The target is a nucleic acid-binding protein.

Target sequence: MATTYDFPSDLLAGQEELHQVRAELSALLKRLPWSVEPLDGFSDDNGWRKVERPASPGWSADEQAEVEKLRQREHELAVFVTTHRYWSELAGPERVAARSELKHAHEVPPEETGGTS

Starting binder sequence: MTPKELIKLMKERYKNGPKATQDMLNDLLEMPELSDIAEDELRDFALDVAMIAGDKAMERFVEEFFQ

In silico complex, binder last:
């Protein structure tokens, strides 16, 4: 029920987009090959030491651009959120608590929790 | 190293960096007790500061520190 801080709507939207960008980036990186550059796999089995590395097709130019775009957007949003003028309206001790609350705003609906499970 | 010592380290490391990083770190150091902040919240603050500074090495260090 309590809304300790009245975040401006652009700050809330920025934090929400940052969360989504981070989720997209995480999912994308998880599905991409282990190396950006194409690399031949190799196996060195000398009988006492076995070293294997699977071949990697690398990342396509489109995949590299998509990751770079998401990283750029993540950085822009993080800067926008952390440098928002709203923070200067709060006393120092309140700013720490407010920043923490903002990071969790997407998890806790402000007042309608009828579908909360 | 304590979480407060980490914040002081980052303050020195970024003293010529983005103003937002300095402001966030100073806010944390002005807290009477960092234990008022859950460790996962403090980790997230420190990670954000490092990311804004473009400091990949510190991002990794912070993740390891708060494991």
């Amino acid at each position: 029920m309590a809304t300790t801080y009245d975040f401006p709507s652009d700050l809330l939207a920025g934090q929400e987009e940052l969360h989504q960008v981070r989720a997209e980036l995480s999912a994308l990186l998880k599905r991409l090959p282990w190396s950006v550059e194409p690399l031949d796999g190799f196996s060195d089995d000398n009988g006492w030491r076995k070293v294997e590395r699977p071949a990697s097709p690398g990342w396509s130019a489109d995949e590299q651009a998509e990751v770079e775009k998401l990283r750029q957007r993540e950085h822009e949003l993080a800067v926008f959120v952390t440098t928002h003028r709203y923070w200067s309206e709060l006393a120092g001790p309140e700013r720490v608590a407010a920043r923490s609350e903002l990071k969790h705003a997407h998890e806790v609906p402000p007042e309608e929790t009828g579908g909360t499970s | 190293m304590t979480p407060k010592e980490l914040i002081k380290l980052m303050k020195e490391r970024y003293k010529n960096g983005p103003k937002a990083t300095q402001d966030m770190l100073n806010d944390l150091l002005e807290m009477p007790e960092l234990s008022d902040i859950a460790e996962d919240e403090l980790r997230d603050f420190a990670l954000d500061v490092a990311m804004i500074a473009g400091d990949k090495a510190m991002e990794r260090f912070v993740e390891e520190f708060f494991q």

All structures and outcomes described here are computed predictions, and none has been tested by experiment.

The first mutant, M24F+K56I, puts an aromatic ring in the binder's second helix and removes a positive charge from its fourth. Neither old residue has a known partner, because the starting design cannot be placed reliably on the target. The pair is predicted to destabilize the complex. The mutant's placement is just as uncertain, so contacts offer no explanation, and neither substitution can be singled out.

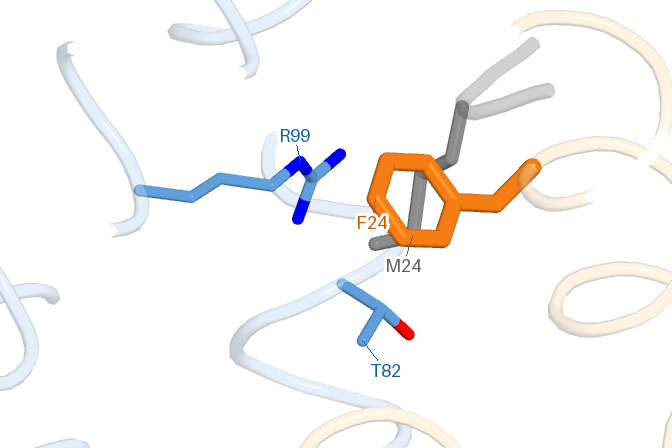
M24F near target T82 and R99, with the old side chain in gray, the new one in orange and target residues in blue. Dashes in these pictures mark polar contacts in a single prediction; only those that persist from model to model count as bonds in the text.

E30Y exchanges an acid in the second helix, also without an assignable partner, for tyrosine. Predicted affinity is about the same. The binder still has no definite position on the target, and the starting design remains the parent.

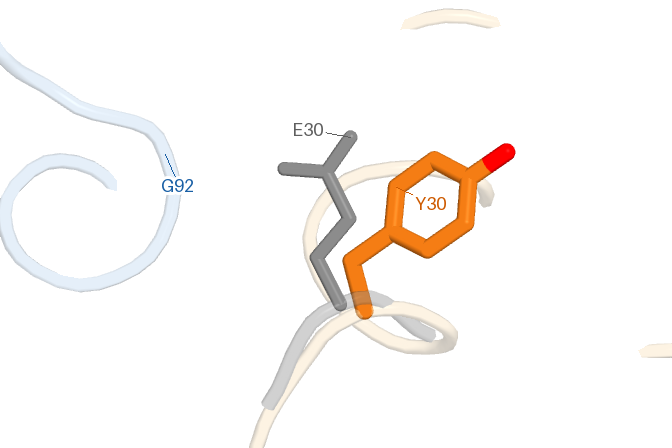
E30Y, shown with target G92.

I37V trims a methyl group from a loop residue whose contacts are likewise unknown. The substitution is predicted to be neutral and is set aside. With neither version docked reliably, the result says little about what this position needs.

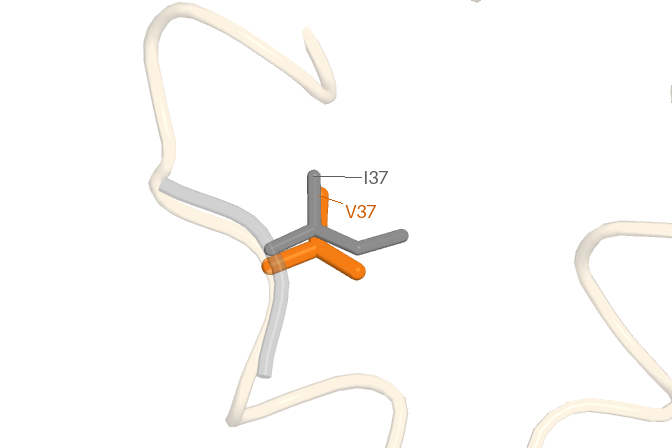
I37V, with the old binder laid onto the new pose and no target residue near enough to draw.

F45Q replaces a phenylalanine in the third helix, again with no established contacts, by a smaller, polar side chain. The result is a predicted gain, and this mutant becomes the parent. The binder now takes up a defined position, in which Q45 hydrogen-bonds to the backbone of target V96 and rests against target R99. A flexible amide may fit this partly polar surface where a bulky, rigid ring does not, though the hydrogen bond need not be the cause.

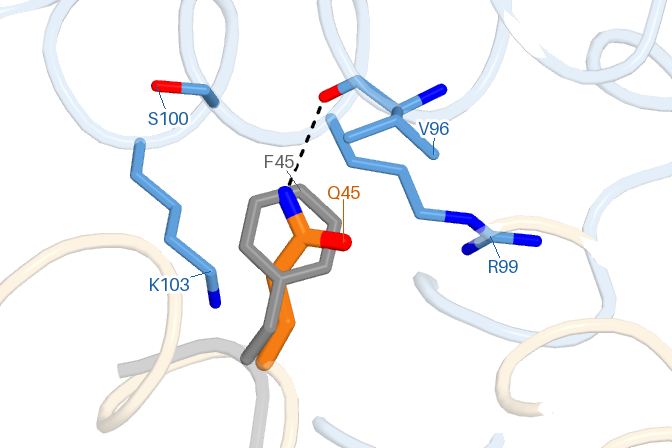
F45Q among target V96, R99, S100 and K103.

M24E introduces an acid where the parent's methionine lies against target T82 and R99. Predicted affinity is lower, and the binder loses its defined placement. An arginine neighbor might seem to invite a negative charge, but arginine also has a hydrocarbon stem and threonine a methyl group. Covering such surfaces with a carboxylate probably costs more in lost hydration than it returns.

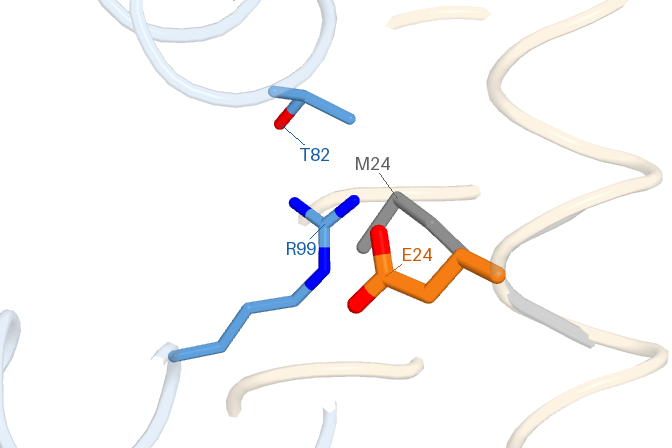
M24E beside target T82 and R99.

D27Y alters a second-helix aspartate that touches target G92 and R95 and forms a salt bridge with the arginine. A large predicted loss follows, with no dependable docking from which to read new contacts. Tyrosine cannot supply the charge pairing, and its ring may also be too bulky for a spot so close to the target's backbone at G92.

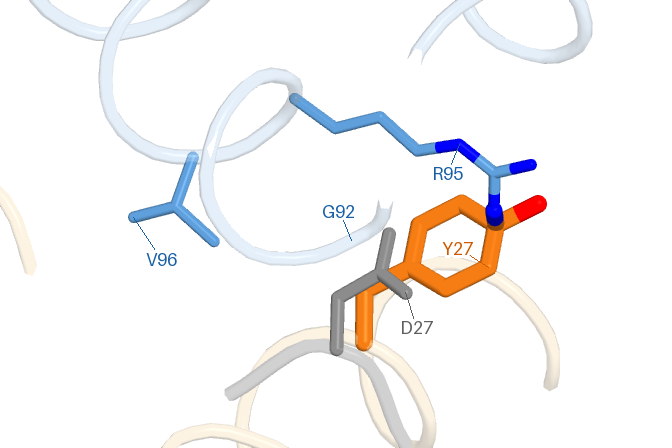
D27Y with target G92, R95 and V96.

D27Q replaces the same aspartate, the partner of target R95, with a neutral amide. This is predicted to destabilize the complex, though less severely than tyrosine, and the placement again becomes uncertain. Glutamine can form hydrogen bonds but not a salt bridge. The two results together suggest that the negative charge matters and that bulk adds a further penalty.

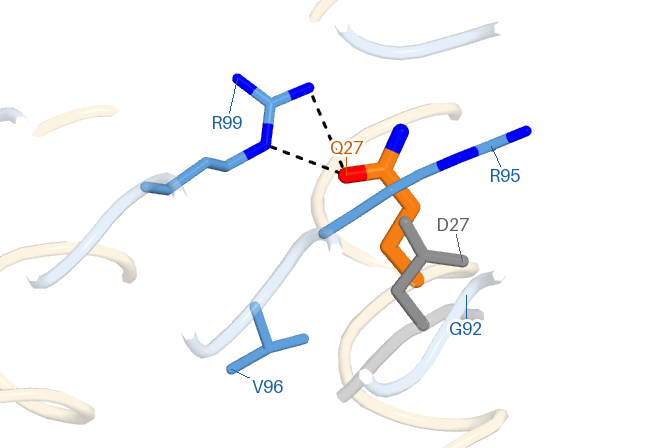
D27Q with target G92, R95, V96 and R99.

E41N+I52Y changes both ends of the binder's third helix. In the parent, E41 lies against target S100 and H104 and hydrogen-bonds to both, while I52 nestles among target A78, V79 and T82. The combination brings a predicted loss and leaves the binder without a settled position. Asparagine gives up charge and reach, and tyrosine may overfill a small hydrophobic patch. Either or both could be responsible.

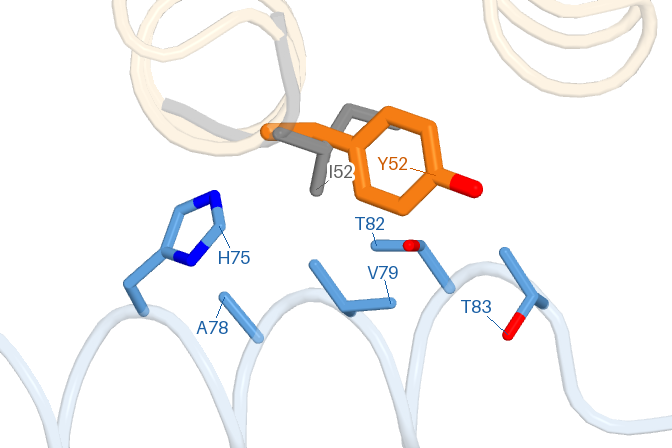
I52Y with target H75, A78, V79, T82 and T83, the mutant laid onto the parent's pose.

E41K reverses the charge of the glutamate that hydrogen-bonds to target S100 and H104. Predicted affinity is far lower, and no reliable arrangement of the complex emerges. Lysine cannot accept hydrogen bonds as a carboxylate does. It would also bring positive charge to a helix that already displays target R99 and K103, so repulsion is a likely part of the cost.

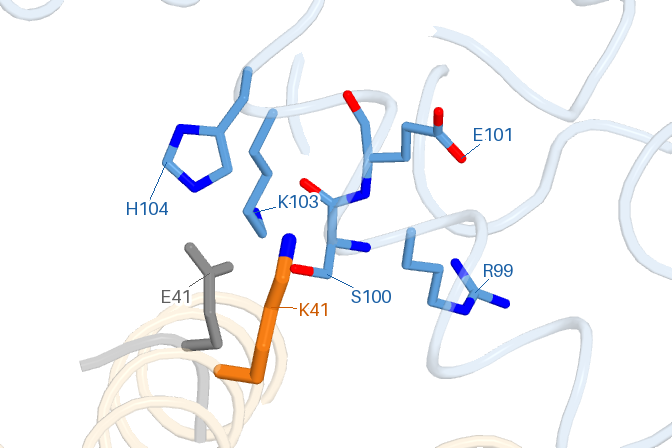
E41K with target R99, S100, E101, K103 and H104, the mutant laid onto the parent's pose.

M51L acts on a third-helix methionine that touches target E74, H75 and A78 and has a backbone hydrogen bond to H75. The substitution is predicted to stabilize the complex and joins F45Q in the parent. L51 keeps the contacts with E74 and A78, and the bond to H75 now comes from the backbone of binder I52. Farther away, binder Q45 gains a hydrogen bond to target S100, while binder D27 lies less snugly against target R95 but keeps its salt bridge. The shorter, less flexible leucine may let the whole helix seat better.

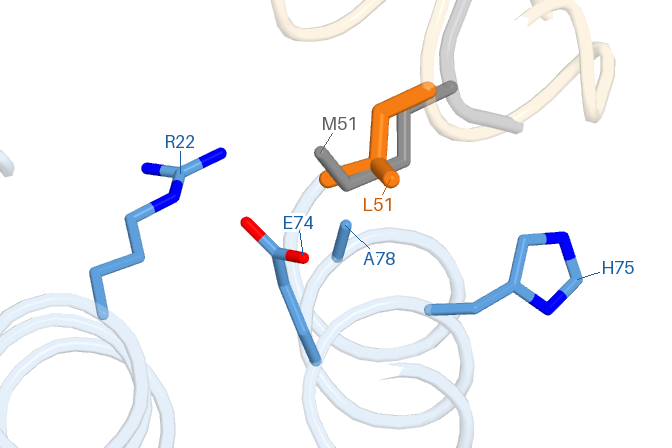
M51L with target R22, E74, H75 and A78.

M24Q places an uncharged polar residue where methionine meets target T82 and R99. The outcome is a predicted loss. Q24 still reaches R99 but no longer T82. Binder I37 also leaves target V96, and binder Q45 loses its hydrogen bond to target S100. Since glutamate and glutamine both do worse than methionine, the position appears to need a nonpolar side chain, and simply avoiding a charge is not enough.

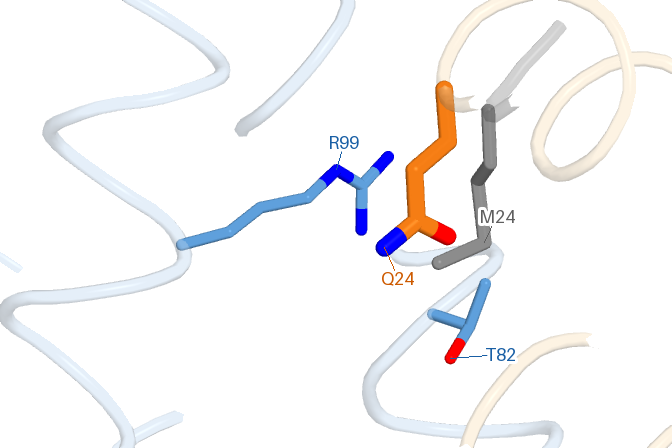
M24Q beside target T82 and R99.

M31E puts an acid in the loop after the second helix, where methionine covers target P93 and V96. Predicted affinity is lower. E31 retains only the proline contact, and the hydrogen bond from binder Q45 to target S100 disappears. A new salt bridge between binder E59 and target R71 does not make up the difference. Proline and valine offer a carboxylate no side-chain partner, so the loss of hydrophobic cover is the likely cause.

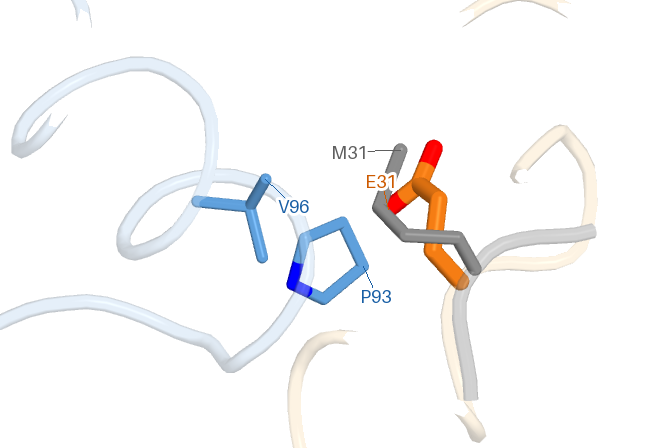
M31E with target P93 and V96.

M24L+E41D shortens both the methionine that meets target T82 and R99 and the glutamate that hydrogen-bonds to target S100 and H104. Together the substitutions give a predicted gain, and both are carried forward. L24 preserves the methionine's contacts. D41 touches S100 and keeps the hydrogen bond only to H104, and the salt bridge between binder D48 and target R22 is lost. The contacts thus do not explain the gain, and neither substitution can take sole credit. Each keeps the chemistry of its position in a less flexible side chain, which may lower the cost of becoming ordered in the complex.

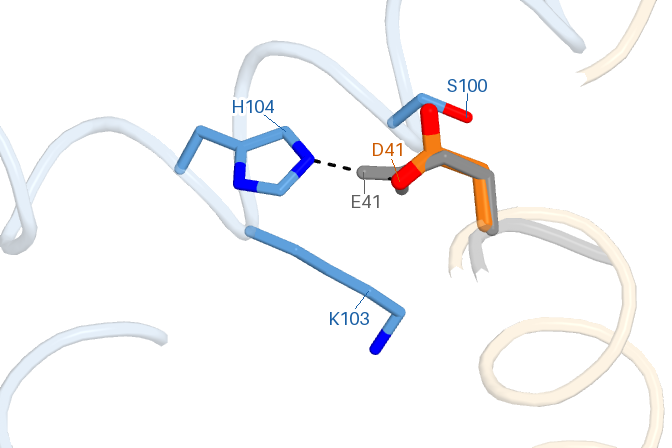
E41D with target S100, K103 and H104.

Q45L removes the amide that hydrogen-bonds to target S100 and the backbone of V96, in a side chain that also leans on target R99. Predicted affinity is essentially unchanged, and the parent keeps glutamine. L45 lies against target R99 and K103. Binder A20 now reaches target T83, and binder D41 engages target S100 and H104 more fully, while binder L24 and M31 slip off target T82 and P93, respectively. The glutamine's hydrogen bonds therefore seem replaceable. Its earlier advantage over phenylalanine may owe more to size and shape than to polarity.

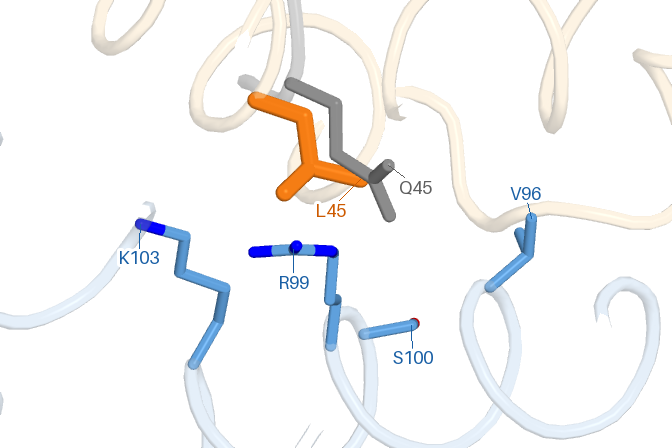
Q45L among target V96, R99, S100 and K103.

L28V shortens a second-helix leucine that sits against target V96. This substitution is predicted to destabilize the complex. V28 only grazes the target valine, and binder L24 loses touch with target T82. Hydrophobic character alone is evidently insufficient: the side chain probably needs leucine's reach, and valine is also less favorable within a helix.

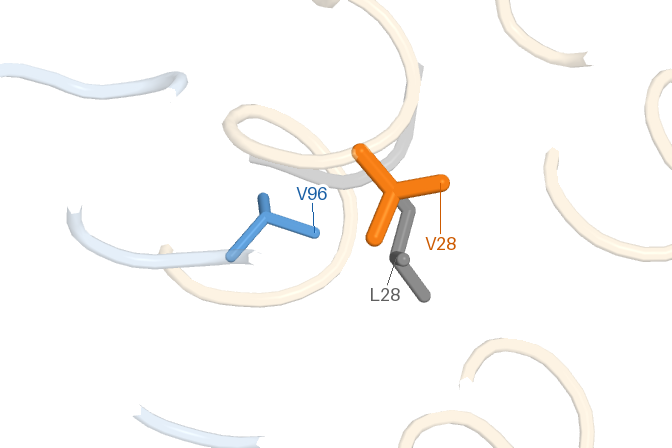
L28V opposite target V96.

V49A reduces a third-helix residue that makes no lasting contact with the target. Predicted affinity is higher, and the mutant becomes the parent. A49 does not engage the target either, but its neighbor, binder D48, recovers the salt bridge with target R22. The effect is presumably indirect. Alanine favors helices more than valine does, and it may steady or reposition the helix that carries much of the interface.

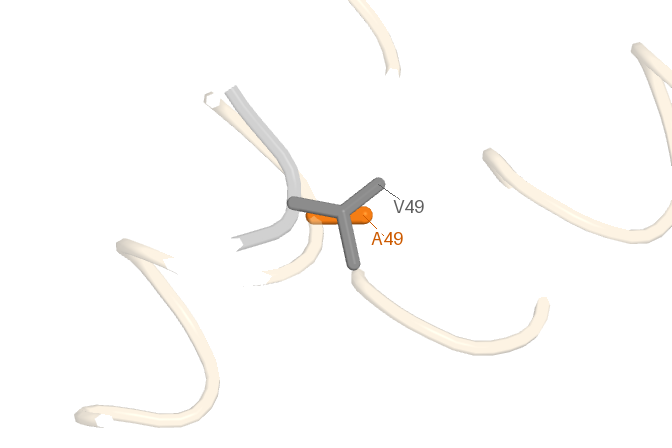
V49A, with no target residue near enough to draw.

A46L enlarges another third-helix residue that has no regular partner on the target. The predicted stability of the complex stays about level, and the substitution is not kept. L46 also stays out of the interface, so its extra hydrophobic surface apparently contributes little to recognition.

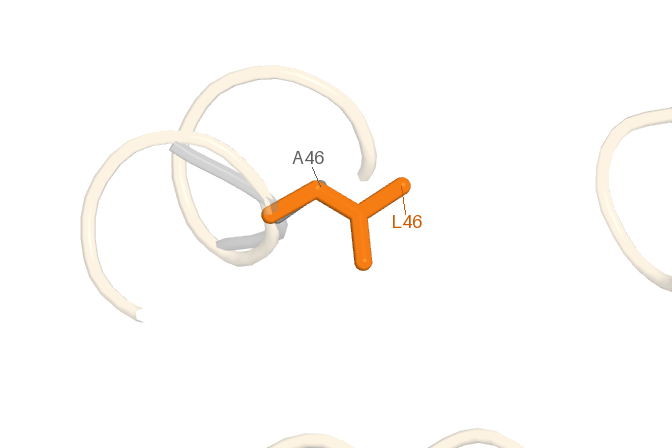
A46L, with no target residue within drawing range.

L9M exchanges one hydrophobic residue for another in the first helix, at a position clear of the target. There is no appreciable predicted gain or loss, and the parent stands. M9 finds no target partner either, as might be expected of a conservative substitution away from the interface.

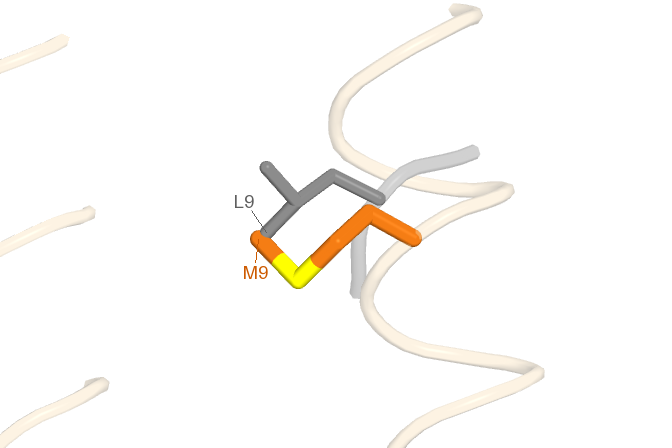
L9M, with no target residue close enough to show.

The best design is therefore M24L+E41D+F45Q+V49A+M51L. Its predicted affinity is far higher than that of the starting design, and its interface is modelled with confidence.

Final binder sequence: MTPKELIKLMKERYKNGPKATQDLLNDLLEMPELSDIAEDDLRDQALDAALIAGDKAMERFVEEFFQ

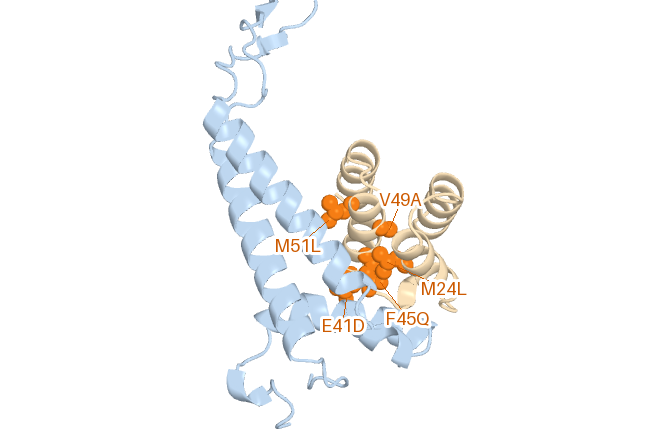
The final complex, with the target in pale blue, the binder in pale orange and the side chains that differ from the start as orange spheres.

Against this helical site, the predictions favor a binder that covers small nonpolar patches and presents acids to the surrounding basic residues. Binder L28, M31 and I37 gather around target V96, with M31 extending to P93, while binder L24 covers target T82 and R99. Positions 24 and 31 do best with nonpolar side chains, and position 28 prefers leucine to the shorter valine. On the third helix, binder L51 meets target E74 and A78, and binder I52 meets target A78, V79 and T82.

Among the acids, binder D27 pairs with target R95, and binder D41 hydrogen-bonds to target H104. Binder D48 bridges target R22 and K103, and binder D44 also touches K103, although neither aspartate is tested by substitution. Position 45 accepts a medium-sized side chain, glutamine or leucine, and alanine is favored over valine at 49, just outside the interface. Binder K56 remains near the similarly charged target R71, a possible repulsion whose cost is unknown.

The predictions argue against polar residues at 24, an acid at 31, loss of the negative charge at 27, a positive charge at 41 and an aromatic ring at 27 or 45.